User: The target is the DUF6848 domain-containing protein.

Target sequence: MSEVKTQAAKETNKEGLAESYKAKYGKVYRVVVTLEPDDSTSIQNEYFFKKPPVASYDRYIKTTAQSASKALKTFVLDNVVEEQYSKLSDDLEEYPALAISLGEKLLAMLGLSKDVNLRQL

Starting binder: QRRRVYLPIPPPDGEPPPEGEVDMRGKPVEETDADLDRYARLRIAALRDPSVYAEIRAFVNSL

Reply: Every outcome here is a prediction drawn from computed structures of the complex, with nothing measured.

User: What does E21Q do to the binder?

Reply: Predicted binding is essentially unchanged. E21, on the binder's second strand, only grazes target V32 and K105. Q21 makes a hydrogen bond to K105 involving the backbone, while binder E19 loses touch with target R119. The starting design remains the reference.

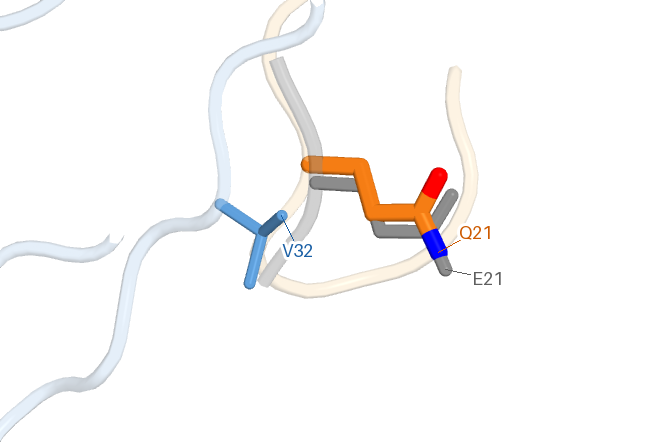
E21Q beside target V32, with the old side chain gray, the new one orange and target residues blue. Here and below, any dashes link polar atoms that lie close in one sampled model; the discussion ignores those that don't recur across predictions.

User: What about R43E, in the first helix?

Reply: It is predicted to impair binding. R43 rests against target I100 and forms a salt bridge with E104. With glutamate, the model cannot place the binder reliably, plausibly because an attraction to E104 becomes a repulsion.

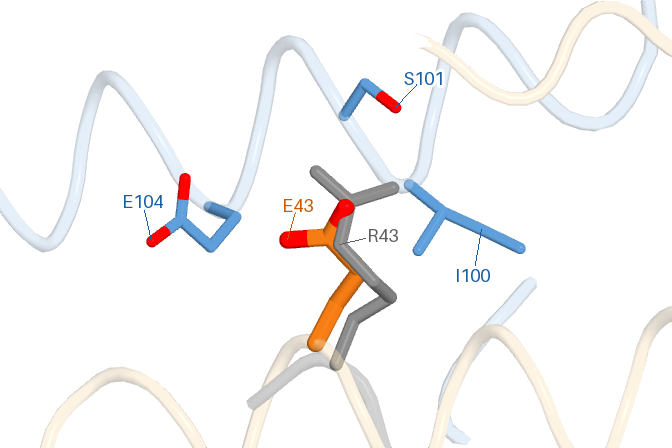
R43E with target I100, S101 and E104.

User: And the neutral R43Q?

Reply: The binder is far less likely to bind, by the model, and its placement is again uncertain. Glutamine neither repels target E104 nor forms a salt bridge with it, so losing arginine's charge and reach seems costly in itself. The contacts cannot explain why it fares worse than glutamate.

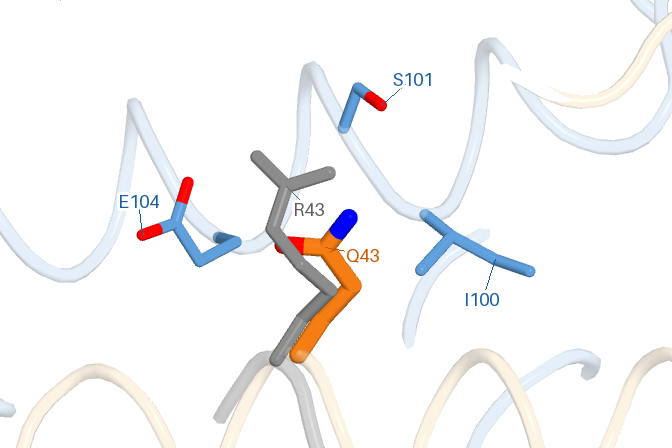
R43Q with target I100, S101 and E104.

User: How does P16G fare?

Reply: The modelled interface holds level. P16, in a binder loop, only brushes target N117, and glycine makes no lasting contact, so there is apparently little to lose.

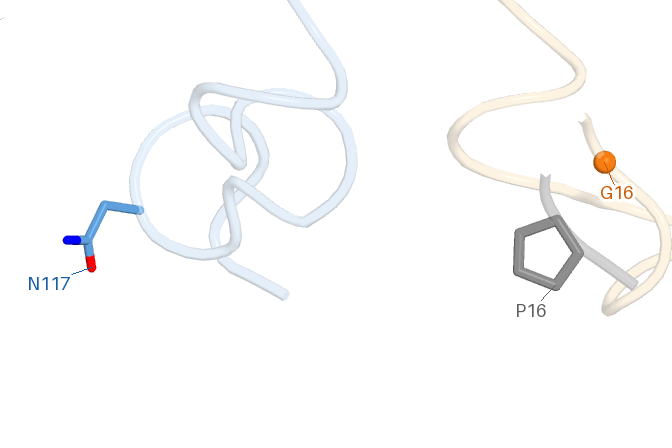
P16G near target N117.

User: What happens with D37E?

Reply: Predicted binding stays about the same. D37, in the binder's first helix, hydrogen-bonds to target S67 and the backbone of A68 and S69. Glutamate preserves these bonds and adds one to S69, while a few contacts shift elsewhere. Either acid appears to suit this site, and the reference keeps D37.

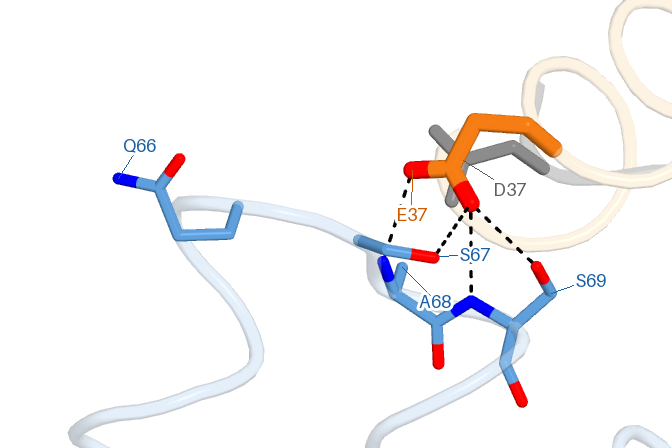
D37E with target Q66, S67, A68 and S69.

User: What does E31V do, on the third strand?

Reply: It is predicted to improve binding greatly. Neither residue has a sustained contact with the target. Elsewhere, binder R43 gains a hydrogen bond to target S101, while binder E19 and L36 lose contact with target R119 and A97, respectively. These shifts do not readily explain the gain, though valine favors strands and may steady the binder's fold. The E31V design becomes the reference.

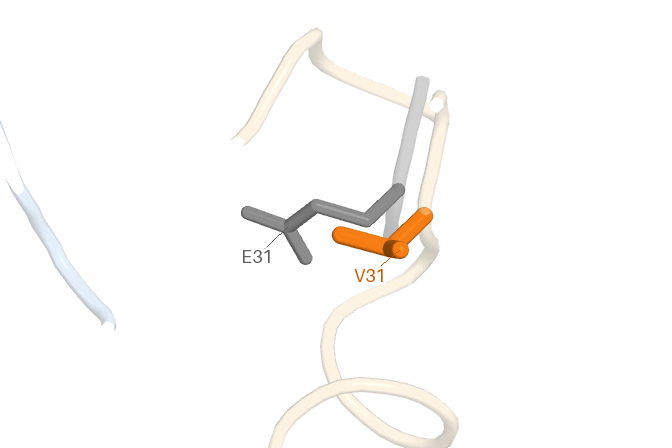
E31V, with no target residue near enough to be drawn.

User: How does L36R compare with that reference?

Reply: The modelled interface deteriorates sharply. L36, in the binder's first helix, sits against target S69 and I100. Arginine only skims these and P96, and binder R43 loses its bond to S101. A long, charged side chain probably fits this largely nonpolar patch poorly.

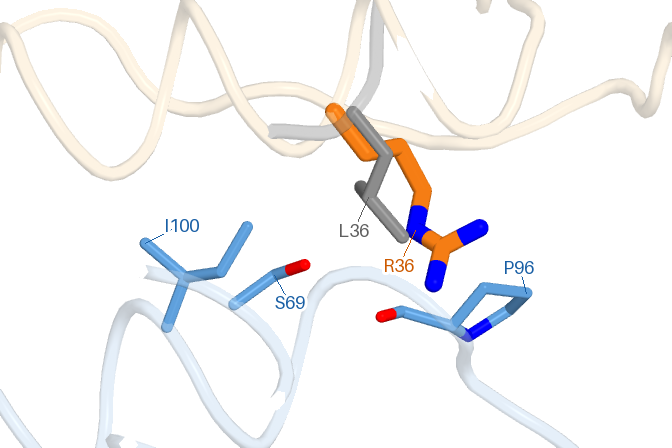
L36R with target S69, P96 and I100.

User: What about D37Y?

Reply: Binding becomes far less likely, by the model, which finds no dependable arrangement of the complex. A bulky ring presumably cannot reproduce the carboxylate's hydrogen bonds to target S67, A68 and S69.

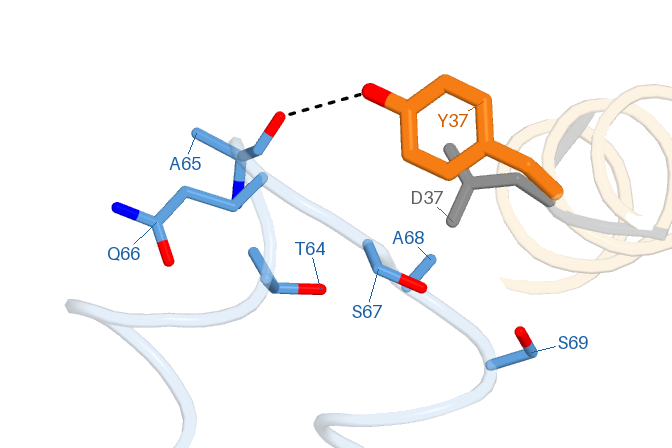
D37Y beside target residues T64 through S69.

User: And D37F?

Reply: It is predicted to impair binding severely. Phenylalanine still touches target S67 and A68, but the aspartate's hydrogen bonds vanish. Binder L36 also loses target S69 and I100, and binder R41 loses its bond to the T64 backbone. With glutamate tolerated and both rings costly, this position seems to need an acidic hydrogen-bond acceptor.

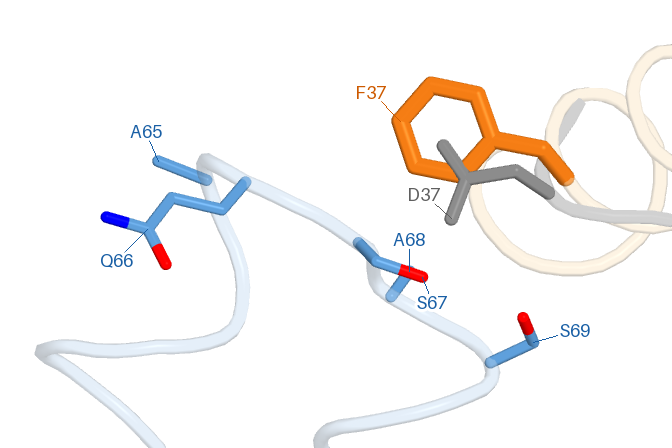
D37F beside target residues A65 through S69.

User: What does M24L do?

Reply: The modelled interface deteriorates. M24, in the loop after the binder's second strand, nestles among target V33, L35, A97 and L98, and bonds backbone to backbone with T34. Leucine keeps all of this, but binder L36 loses target S69 and binder R43 loses S101. Its branched shape may seat the binder less well than flexible methionine does.

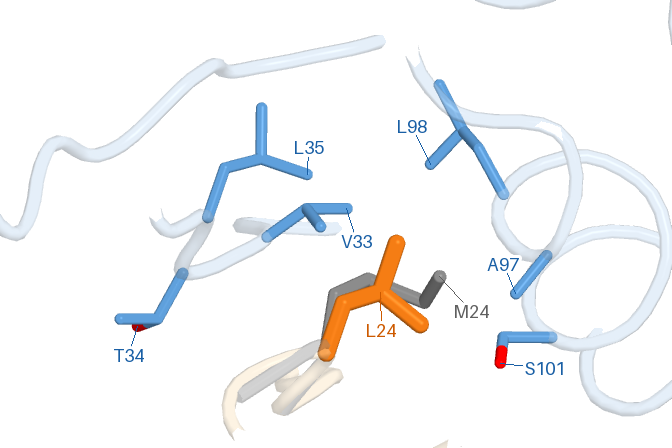
M24L with target V33, T34, L35, A97, L98 and S101.

User: How about the neighboring D23T?

Reply: The binder is less likely to bind, by the model. D23, on the second strand, grazes target T34, and threonine grazes E36 too. Target E36 gains a backbone hydrogen bond with binder M24 and a salt bridge with binder R25, and binder Y6 meets target P37. Binder V22 and R25 lose target V31 and T34, respectively. This mixed exchange does not clearly explain the decline.

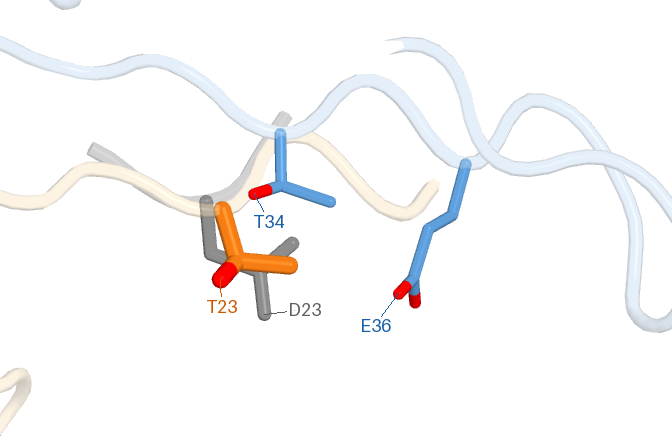
D23T with target T34 and E36.

User: What comes of R25Y?

Reply: It is predicted to impair binding. The binder's loop residue R25 lies against target T34 and E36, whereas tyrosine only brushes E36, and binder R43 loses its bond to S101. A flexible, positive side chain probably suits this acidic neighbor better.

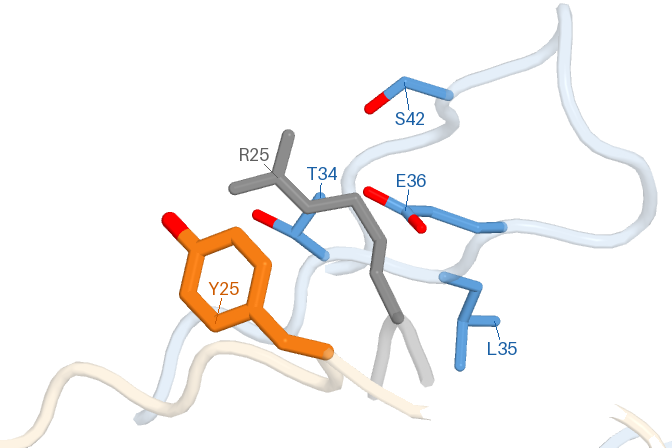
R25Y with target T34, L35, E36 and S42.

User: And M24V?

Reply: The modelled interface deteriorates. Valine keeps only target V33, giving up L35, A97, L98 and the backbone bond to T34. It is probably too short, and the leucine result suggests that shape matters here as well as length.

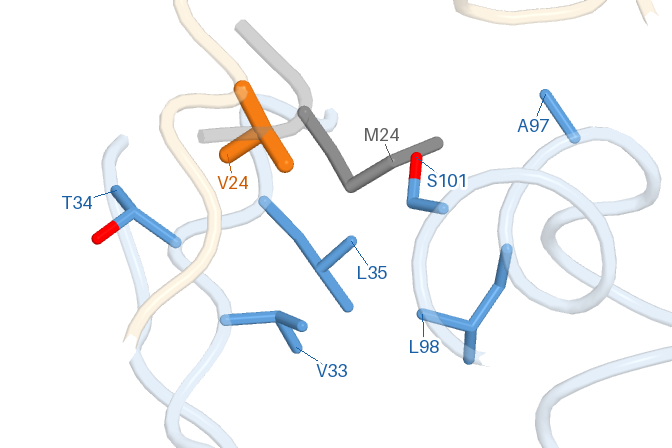
M24V with target V33, T34, L35, A97, L98 and S101.

User: What does Y6W do, on the first strand?

Reply: The binder is more likely to bind, by the model. Y6 leans on target E36, and tryptophan keeps that contact while reaching Y95, so its larger aromatic surface plausibly accounts for the gain. Binder E19 regains target R119, although binder M24 loses V33 and binder R25 loses T34. The reference is now E31V/Y6W.

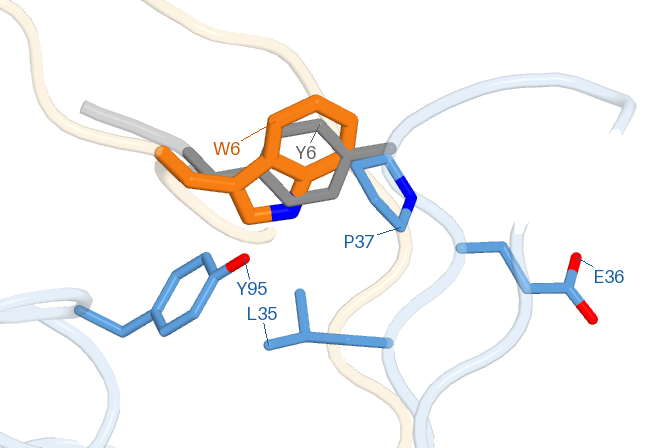
Y6W with target L35, E36, P37 and Y95.

User: How does G20T fare?

Reply: It is predicted to impair binding heavily. G20, just before the binder's second strand, bonds backbone to backbone with target V32, as does threonine. Binder E19 gains target N117, but binder W6 loses Y95. These changes seem small for such a drop; the loop may need glycine's small size or backbone freedom.

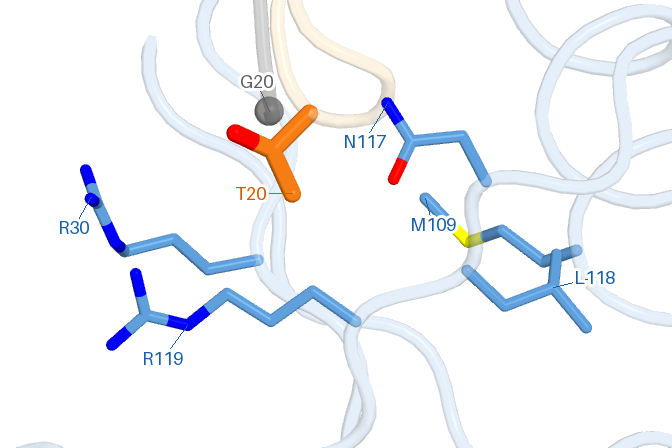
G20T with target R30, M109, N117, L118 and R119.

User: What about I44V?

Reply: The modelled interface is about as good as before. I44, in the binder's first helix, touches target L72, E104 and L107. The shorter valine retains only L107, and binder E19 loses target R119. The lost contacts appear dispensable, and the reference keeps I44.

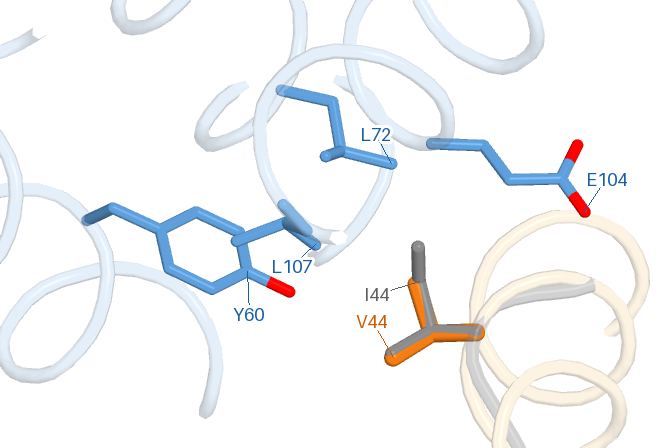
I44V with target Y60, L72, E104 and L107.

User: Which design is best overall?

Reply: E31V/Y6W, which is predicted to bind far better than the starting design.

Final binder: QRRRVWLPIPPPDGEPPPEGEVDMRGKPVEVTDADLDRYARLRIAALRDPSVYAEIRAFVNSL

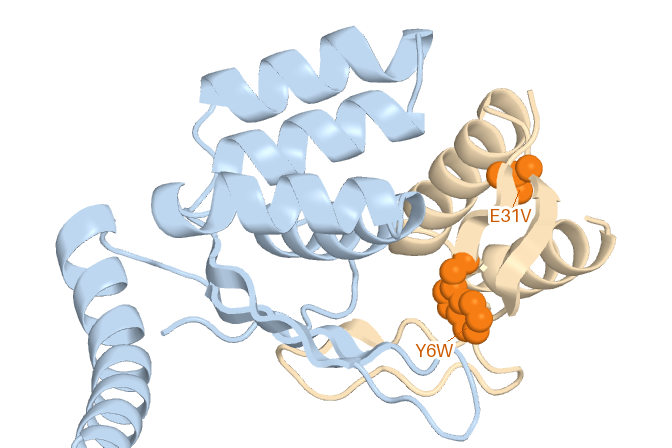
The final complex, with the target pale blue, the binder pale orange and the substituted side chains as orange spheres.

User: What does this target want from a binder?

Reply: The predictions favor a strand paired with the target's strand, alongside a helix resting on its helical face. Binder G20, V22 and M24 supply backbone hydrogen bonds to target V32 and T34. Glycine is preferred at 20, and methionine at 24 for the nonpolar patch of target L35, A97 and L98. Aspartate at 23, arginine at 25 and tryptophan at 6, which reaches target Y95, are also favored. Away from the interface, so is valine at 31.

In the binder's helix, the predictions favor nonpolar leucine at 36 against target I100, an acid at 37 for the S67 to S69 stretch, and arginine at 43 opposite E104. Y39, A40, R41 and L47 also contact the target but are untested. Positions 16, 21 and 44 tolerate the substitutions tried.

The model argues most strongly against threonine at 20, arginine at 36, aromatic rings at 37 and losing the positive charge at 43, and also disfavors branched side chains at 24.